# Changes to an antibody Fv against L-dopachrome isomerase

The target was L-dopachrome isomerase from Gammaproteobacteria.

Target sequence: MPYLKIDTNVSLSYDQKEELMIACSQLLSQLLQKPENYVMISVRAGAHMLFGGTTDPCAYLEFKSLGLPESSTPVFSEAVTKLLAKHTEIDKSRIYTEFSAPERHMWGWNGGTF

Starting Fv, numbered sequentially along each chain: VH: QVQLQQSGPGLVKPSGTLSLTCAVSGASISEWRYMSWVRQSPGRGLEWIGGIFYNGVSFYSPSLKSRVTMSVDQPKNQFSLHLTSVTAADTAVYYCARIALSNFYWGQGTLVTVSS VL: DIQLTQSPSSLSVSVGDRVTITCRASQAIGKQLAWYQQKPGKAPKLLLYAADKLQSGVPSRFSGSGSGTDFTLTISSLQPEDFATYYCQHYGIRLFFGGGTKVEIK

In silico complex, binder last:
Amino acid sequence: MPYLKIDTNVSLSYDQKEELMIACSQLLSQLLQKPENYVMISVRAGAHMLFGGTTDPCAYLEFKSLGLPESSTPVFSEAVTKLLAKHTEIDKSRIYTEFSAPERHMWGWNGGTF
Amino acid sequence: QVQLQQSGPGLVKPSGTLSLTCAVSGASISEWRYMSWVRQSPGRGLEWIGGIFYNGVSFYSPSLKSRVTMSVDQPKNQFSLHLTSVTAADTAVYYCARIALSNFYWGQGTLVTVSS
Amino acid sequence: DIQLTQSPSSLSVSVGDRVTITCRASQAIGKQLAWYQQKPGKAPKLLLYAADKLQSGVPSRFSGSGSGTDFTLTISSLQPEDFATYYCQHYGIRLFFGGGTKVEIK
Repeated sequence: MPYLKIDTNVSLSYDQKEELMIACSQLLSQLLQKPENYVMISVRAGAHMLFGGTTDPCAYLEFKSLGLPESSTPVFSEAVTKLLAKHTEIDKSRIYTEFSAPERHMWGWNGGTF
Repeated sequence: QVQLQQSGPGLVKPSGTLSLTCAVSGASISEWRYMSWVRQSPGRGLEWIGGIFYNGVSFYSPSLKSRVTMSVDQPKNQFSLHLTSVTAADTAVYYCARIALSNFYWGQGTLVTVSS
Repeated sequence: DIQLTQSPSSLSVSVGDRVTITCRASQAIGKQLAWYQQKPGKAPKLLLYAADKLQSGVPSRFSGSGSGTDFTLTISSLQPEDFATYYCQHYGIRLFFGGGTKVEIK
């Protein structure tokens, strides 16, 4: 069950957020080879953020999935960073991504666990 | 029924630019999300060249990155490959492809020969 | 980069034989592996995807197994039309291919 959370201090319009979320959902489906109906995207734009002592554009991403292949995180990092930079014009050096692969029994869905 | 129809010249001079286009029918490239180019030669086998999302975000093989670009033309439902500074080592059959989940579509292939 | 090592590189076999081809990935790839058949002058033809899922129209004598790093393609009883080269492929954003296994008449 892929999940990407995006926190950024960049302000985005309703349409910009929608375009970003649609693009991210498609990207995660391709990266993980999981059906898009299992993908969740969350965008929190306009946040109050400081990075490197400045409020210049930045973002923090949480990328989670059951069975996330840890050997592939360099490819995942490149992909989500490129997509976000294109949609927000945030400098790639000011984007952090955290990857995690929860244990199946620690991930709930439909009132149960995996 | 989905079809990938390739077009482009089959002969390219050394140091020139290889340019190929893949036209998609029966599906929209915006619904496909990600499209790829692959080539095959006797000496190197099957080799991924790169891939591109419908919105222009692209990924290239490290060995070809300095010489390759790709583009998408959403109105024409097409995507294209450009490989610069070609040599005889770039002689191959080139394929466009859509490879994701259960959707595996290949173009017909284009033999491109690099020769004077 | 992910490397796919196919074994054997070639086979000399007879019609009716059981054929087994292996593909080993240098890193765990889950089930993101496909198998192709290719005949001279033709594009690769998909046999299986997701390691063990048979593509529509492919005869049931073809089967696949594996997860992680070790994968197997099996042809239960070789037919005359099955003499070809077989490739494994890892797919996602980047595509990686095995070196191929040529299946020839003994």

Every structure and binding effect described here was predicted by computer, and none was measured.

## VH Gly56Ala/Arg98Tyr

The first mutant changed VH Gly56 in CDR-H2, which grazed target Lys86, and VH Arg98 in CDR-H3, which hydrogen-bonded to target Gln30. Its complex was predicted to be less tightly bound than that of the running best, here the starting design, so it was dropped.

The model could not place this mutant reliably, leaving no new contacts to interpret. Glycine allows backbone angles that alanine resists, and tyrosine lacks arginine's flexible, charged tip, so either change could have been responsible.

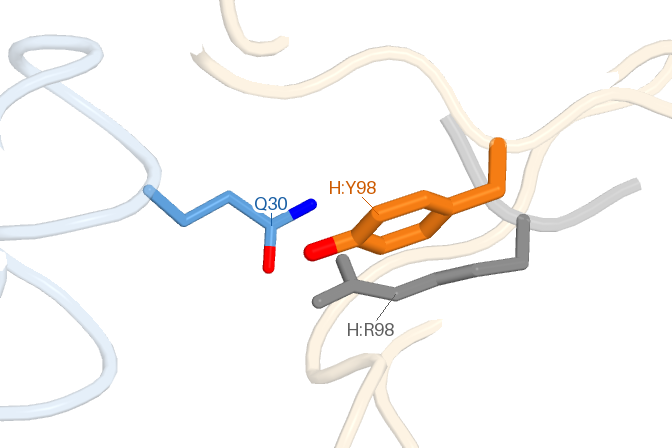
VH Arg98Tyr is shown near target Gln30, with the old side chain in gray, the new one in orange and target residues in blue. Here and below, any dashes link polar atoms that lie close in one sampled model; the description keeps to bonds found in a majority of the models.

## VL Gln32Ala/Ile93Thr

VL Gln32 in CDR-L1 rested against target Gln33, while VL Ile93 in CDR-L3 lay against target Gln30 and Leu31. With both changed, predicted binding was weaker than that of the running best, and neither change was kept.

No dependable binding geometry emerged. Both replacements were smaller, and threonine brought a hydroxyl to a site beside a target leucine. Lost nonpolar contact was a plausible cause, though it could not be assigned to one position.

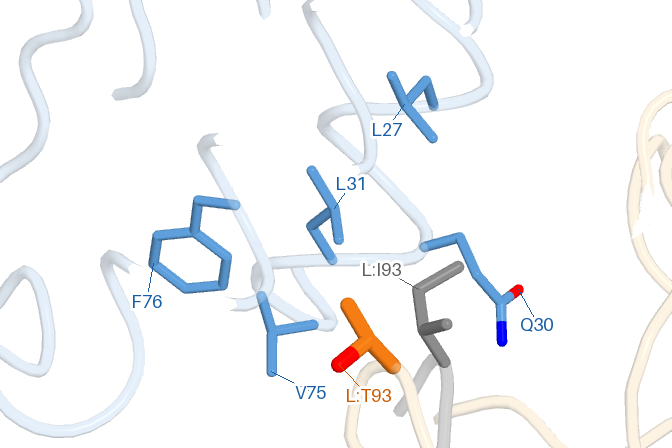
VL Ile93Thr is overlaid on the earlier design's pose, with target Leu27, Gln30, Leu31, Val75 and Phe76.

## VH Tyr54Arg and VL Ala28Thr

VH Tyr54 in CDR-H2 both leaned on target Gln26 and hydrogen-bonded to it. VL Ala28 in CDR-L1 only brushed target Ser71. Introducing the two changes weakened modelled binding, and the starting design remained the running best.

The position of the Fv was again uncertain. Exchanging a flat ring for a flexible cation may have disturbed the fit against the target's Gln26 helix, but the threonine could also have contributed.

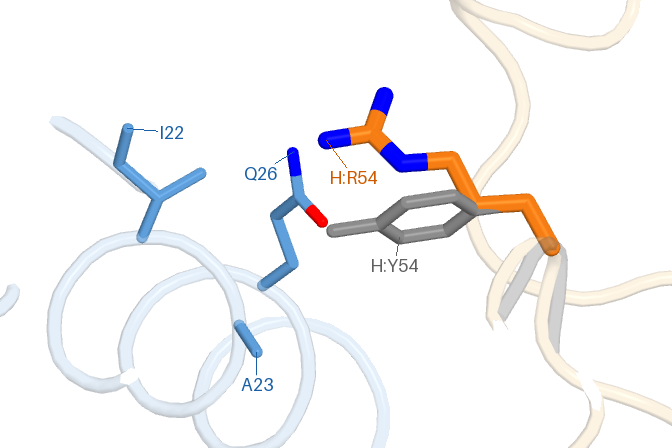
VH Tyr54Arg is superimposed on the earlier design's pose, beside target Ile22, Ala23 and Gln26.

## VH Asn55Trp/Ser58Asp

These CDR-H2 residues each made a backbone hydrogen bond, VH Asn55 with target Lys86 and VH Ser58 with target Lys82. With both changes made, the Fv was predicted to bind better, and this mutant became the running best.

VH Trp55 settled against target Ala23. VH Asp58 kept the backbone bond and added a salt bridge to target Lys82. Nearby, VH Phe53 gained contact with target Gln26 as VH Tyr54 stopped leaning on it, and VH Arg98 lost its hydrogen bond to target Gln30. A broad ring over a small helix residue and an acid beside a lysine both made chemical sense, and together they apparently outweighed the losses.

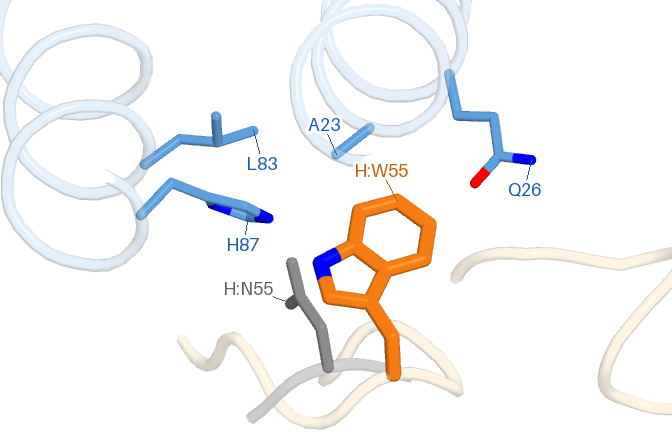
VH Asn55Trp is shown with target Ala23, Gln26, Leu83 and His87.

## VH Trp55Asp/Asp58Ser

This mutant put an acid in place of VH Trp55, which lay on target Ala23, and restored serine in place of VH Asp58, which paired with target Lys82. It was predicted to be a far weaker binder than the running best and was discarded.

The model found no trustworthy arrangement of the complex. Moving the negative charge along the loop probably could not replace the ring's surface and the salt bridge, which were removed together.

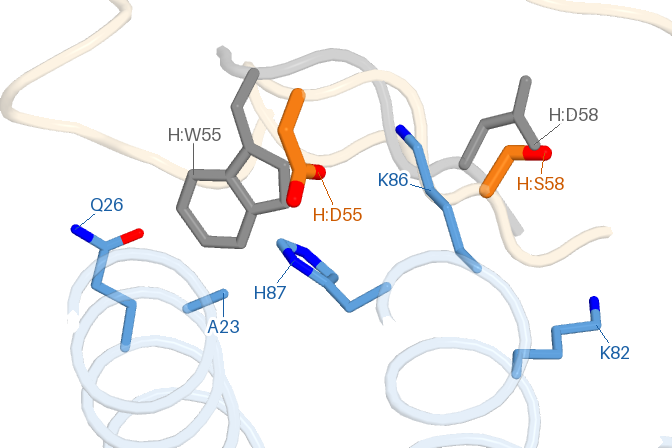
VH Trp55Asp/Asp58Ser is shown with target Ala23, Gln26, Lys82, Lys86 and His87.

## VH Val57Leu and VL Gln32Val

In the running best, VH Val57 in CDR-H2 touched target Lys86. VL Gln32 contacted target Leu32 and Gln33 and hydrogen-bonded to the backbone of target Leu31. The mutant complex was predicted to be much more tightly bound, and both changes were carried forward.

VH Leu57 spread across target Lys82, Leu83 and Lys86, and VH Phe59 picked up target Leu27. VL Val32 retained only the contact with target Gln33. Lysine's hydrocarbon stem makes a good partner for leucine, so fuller coverage of this helix was a reasonable explanation, although the VL change may have helped too.

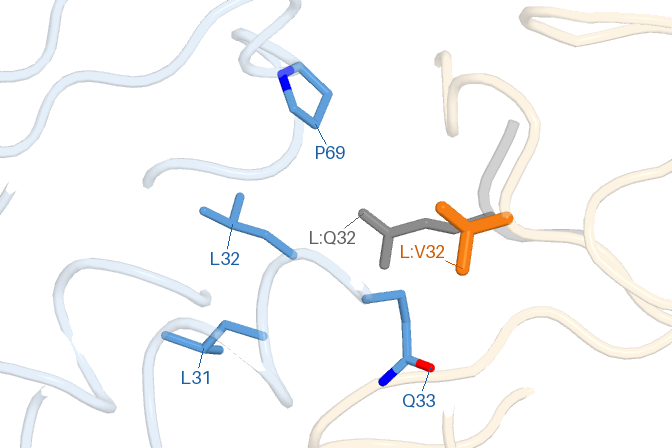
VL Gln32Val is shown with target Leu31, Leu32, Gln33 and Pro69.

## VH Phe53Met/Ile99Trp

VH Phe53 in CDR-H2 covered target Gln26, Leu27 and Gln30, and VH Ile99 in CDR-H3 made a backbone hydrogen bond to target Gln30. Computed binding of this mutant was weaker than that of the running best, so it was set aside.

VH Met53 reached only target Gln26, while VH Trp99 preserved the backbone bond. New contacts from VH Leu57 to target Leu27 and from VL Arg94 to target Val75 apparently did not compensate. Losing the phenyl ring was a likely cause, but a cost from the bulky tryptophan could not be excluded.

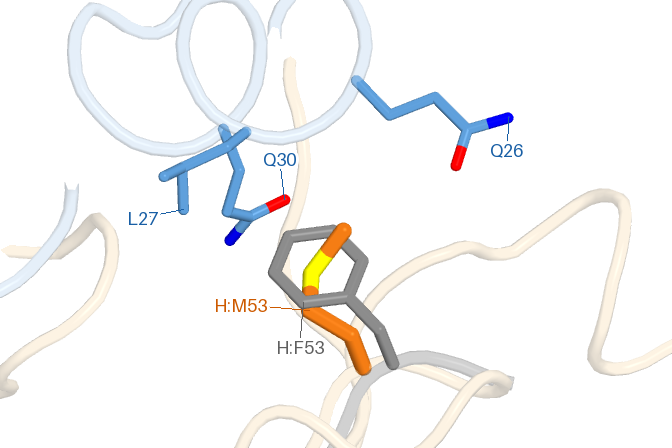
VH Phe53Met is shown with target Gln26, Leu27 and Gln30.

## VH Phe53Leu

Here only VH Phe53, the ring spanning target Gln26, Leu27 and Gln30, was replaced. Introducing leucine weakened predicted binding sharply, and phenylalanine stayed.

VH Leu53 made just a glancing contact with target Leu27, though VL Arg94 again reached target Val75. Together with the methionine mutant, this suggested that hydrophobicity alone was insufficient: a broad, flat side chain seemed necessary to span neighboring turns of the helix.

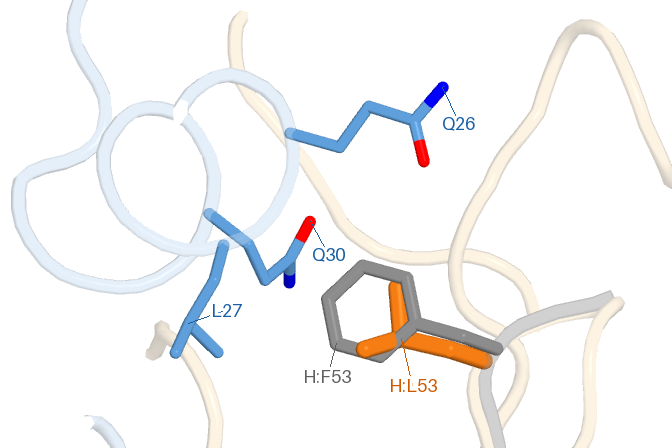
VH Phe53Leu is shown with target Gln26, Leu27 and Gln30.

## VL Gly30Asp

VL Gly30 in CDR-L1 had no consistent contact with the target. With aspartate there, the Fv was expected to bind about equally well, and the running best was unchanged.

VL Asp30 only skimmed target Gly67 and formed no salt bridge. The position probably lay at the rim of the interface, where a charge could remain in water at little cost or benefit.

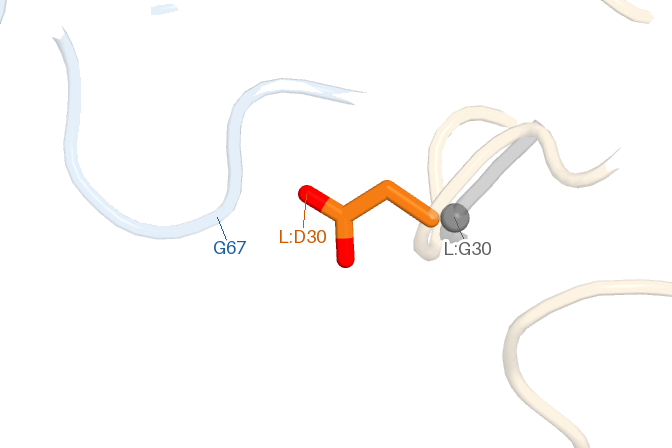
VL Gly30Asp is shown near target Gly67.

## VH Ala100Val

VH Ala100 in CDR-H3 lightly touched target Gln30 and Gln33. The valine mutant was predicted to be a weaker binder than the running best and was not retained.

VH Val100 touched the same glutamines just as lightly, so the contacts did not explain the decline. Branching close to the backbone may have strained the loop while offering nothing to these polar neighbors.

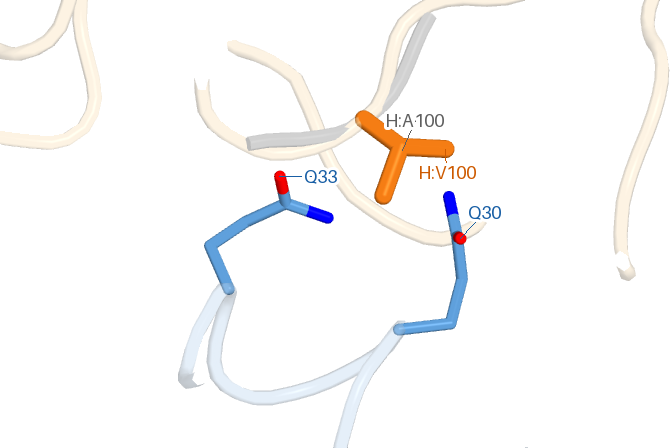
VH Ala100Val is shown with target Gln30 and Gln33.

## VL Ile93Leu

In the running best, VL Ile93 sat against target Leu27, Gln30 and Leu31. The complex with leucine there was predicted to be more tightly bound, and this mutant became the running best.

VL Leu93 kept only target Leu31, while its neighbor VL Arg94 gained target Val75. That arginine contact had also appeared in weaker mutants, so it was not a sufficient explanation. Moving the branch point outward may have let CDR-L3 sit more comfortably while staying hydrophobic.

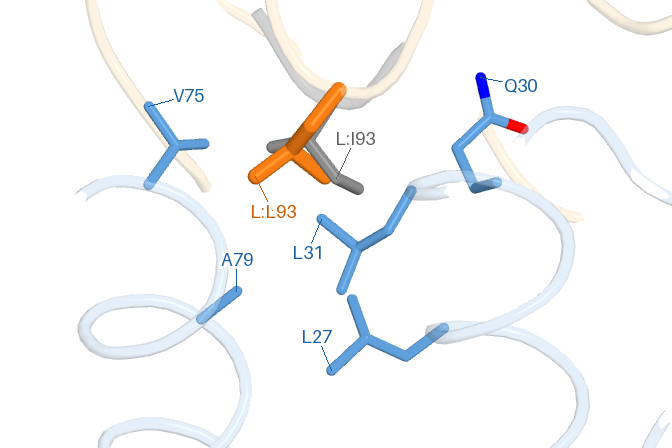
VL Ile93Leu is shown with target Leu27, Gln30, Leu31, Val75 and Ala79.

## VH Leu101Phe and VL Tyr91Trp

VH Leu101 in CDR-H3 lay along the target loop of Gln33, Lys34 and Pro35, with a backbone hydrogen bond to Gln33. VL Tyr91 in CDR-L3 also pressed against target Gln33. With both enlarged, predicted binding was weaker than that of the running best, and the pair was dropped.

VH Phe101 kept the leucine's contacts, and VL Trp91 added a hydrogen bond to target Gln33. Elsewhere, however, VH Trp55 lost target His87, VH Ile99 lost its backbone bond to target Gln30, and VL Val32 lost target Gln33. The added bulk may have nudged the Fv away from its other footholds.

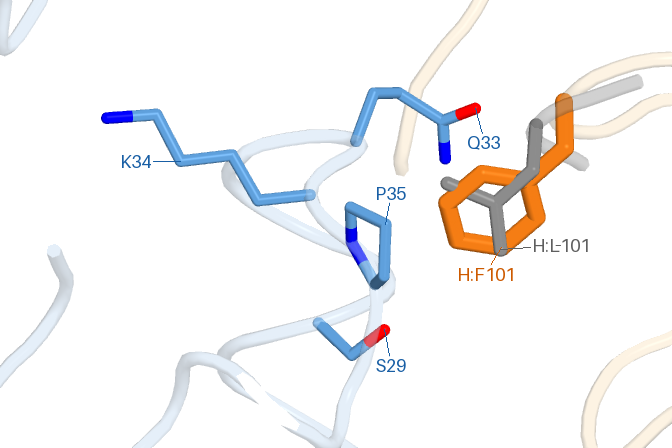
VH Leu101Phe is shown with target Ser29, Gln33, Lys34 and Pro35.

## VH Phe59Tyr and VL Tyr91Leu

VH Phe59 in CDR-H2 nestled among target Leu27, Ala79 and Lys82, and VL Tyr91 bordered target Gln33. Introducing these changes greatly weakened modelled binding, so neither was kept.

The complex could not be modelled with confidence. A hydroxyl may have been costly in the largely nonpolar site around VH position 59, or leucine may have failed to replace the ring at VL position 91.

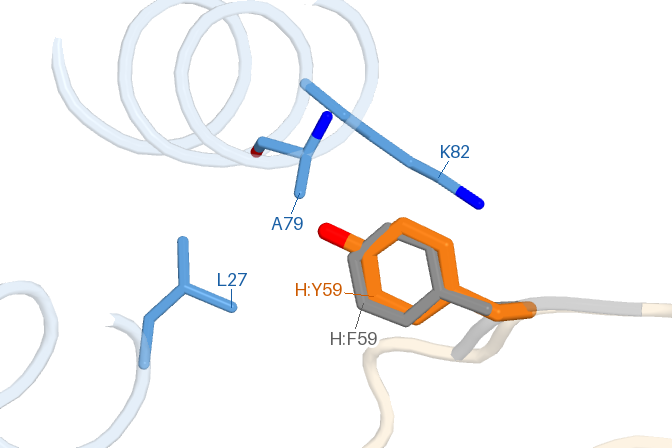
VH Phe59Tyr is overlaid on the earlier design's pose, with target Leu27, Ala79 and Lys82.

## VH Tyr34Leu/Leu57Val

VH Tyr34 in CDR-H1 rested on target Gln30, and VH Leu57 contacted target Lys82 and Leu83. With both changes made, the Fv was predicted to bind far worse, and the running best stood.

VH Leu34 still met target Gln30. VH Val57 touched target Lys82 and Lys86 but missed Leu83. VH Phe53 also lost target Gln26, while VH Phe59 gained target Glu78. This fitted the idea that position 57 benefited from leucine's reach, though losing the tyrosine may have mattered as much.

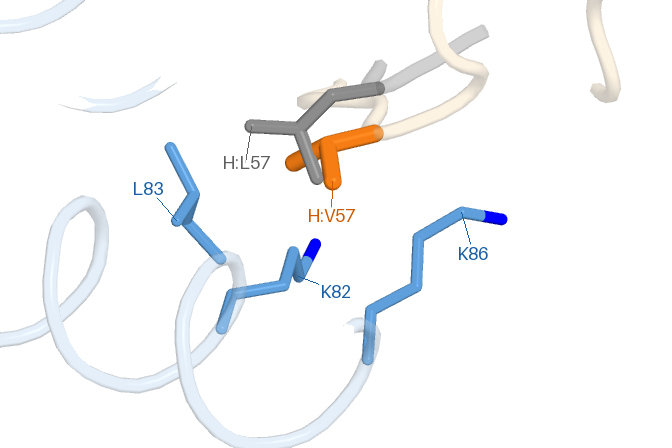
VH Leu57Val is shown with target Lys82, Leu83 and Lys86.

## VH Trp55Asp/Asp58Ser on the updated running best

By now VH Trp55 contacted target Ala23, Leu83 and His87 and hydrogen-bonded to target Gln26. VH Asp58 still held target Lys82 through a backbone bond and a salt bridge. In this background, the mutant was predicted to be a far weaker binder and was discarded.

As before, no reliable placement resulted. The intervening changes had apparently not made this pair dispensable, presumably because the tryptophan bridged two target helices while the aspartate secured the loop.

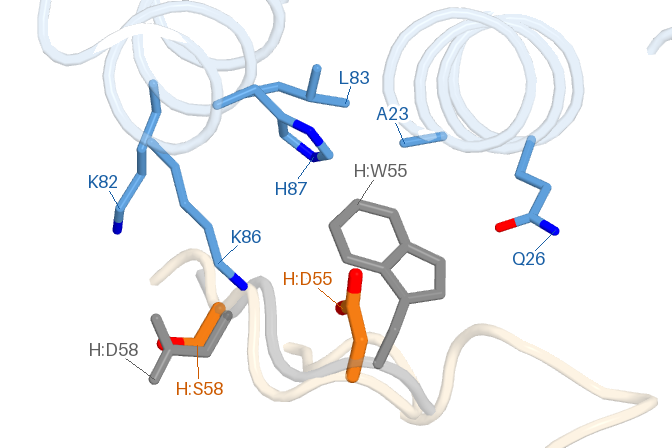
VH Trp55Asp/Asp58Ser is shown with target Ala23, Gln26, Lys82, Leu83, Lys86 and His87.

## VH Trp32Leu/Ala100His

VH Trp32 in CDR-H1 made no lasting target contact, and VH Ala100 only brushed target Gln30 and Gln33. The mutant complex was predicted to be more tightly bound than the running best, and both changes were kept.

VH His100 lay against target Ser29 and Gln30 and hydrogen-bonded to Ser29. Unlike valine, histidine offered reach and a polar ring suited to this end of the helix. That was the likelier source of the gain, although VH Leu32, still without a steady contact, could have acted indirectly.

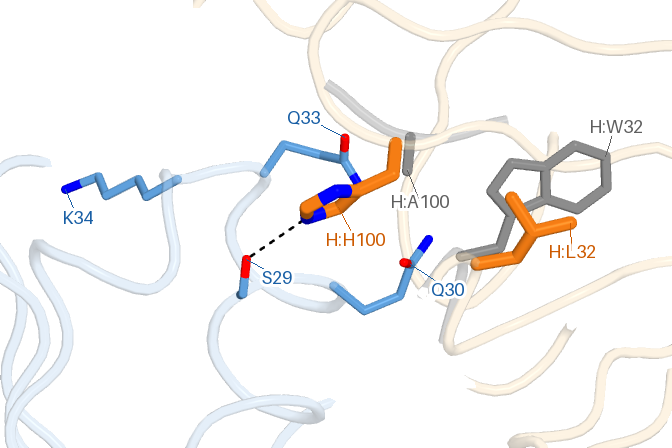
VH Trp32Leu/Ala100His is shown with target Ser29, Gln30, Gln33 and Lys34.

## What this target wants from a binder

That last mutant was the best overall, with a confidently modelled interface and far better predicted binding than the start. It carried VH Trp32Leu/Asn55Trp/Val57Leu/Ser58Asp/Ala100His and VL Gln32Val/Ile93Leu.

Final sequence: VH: QVQLQQSGPGLVKPSGTLSLTCAVSGASISELRYMSWVRQSPGRGLEWIGGIFYWGLDFYSPSLKSRVTMSVDQPKNQFSLHLTSVTAADTAVYYCARIHLSNFYWGQGTLVTVSS VL: DIQLTQSPSSLSVSVGDRVTITCRASQAIGKVLAWYQQKPGKAPKLLLYAADKLQSGVPSRFSGSGSGTDFTLTISSLQPEDFATYYCQHYGLRLFFGGGTKVEIK

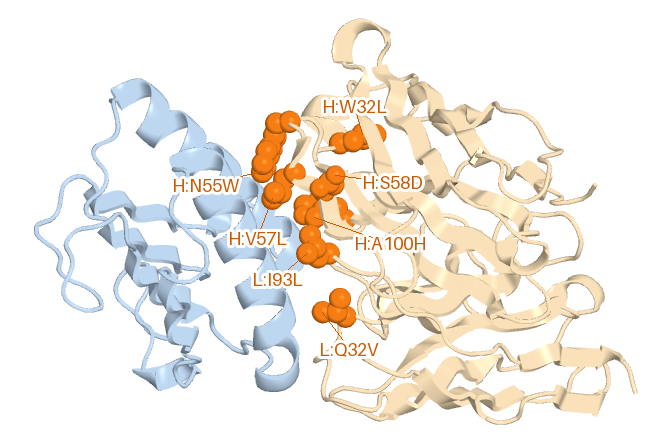
The whole final complex is shown with the target in pale blue, the binder in pale orange and side chains that differ from the start as orange spheres.

The predictions favored a CDR-H2 with large hydrophobic side chains covering the target helices around Leu27 and Leu83. That meant aromatic rings at VH Phe53, Trp55 and Phe59, leucine at VH position 57, and an acid at VH position 58 to pair with target Lys82. Of these, only Phe53 was tested alone.

Toward target Ser29, Gln30 and the following loop, they favored a polar ring at VH position 100 and moderate bulk at VH Leu101, VL Val32 and VL Tyr91. Leucine was preferred at VL position 93, against target Leu31. The final interface also retained the salt bridge from VH Arg33 to target Glu36, the contact of VH Tyr34 with target Gln30, and backbone hydrogen bonds from VH Ile99, VH Leu101 and VL Gly92.

The predictions argued against leucine at VH position 53, valine at VH position 100, giving up VH Trp55 and Asp58 together, and enlarging both VH Leu101 and VL Tyr91 around target Gln33.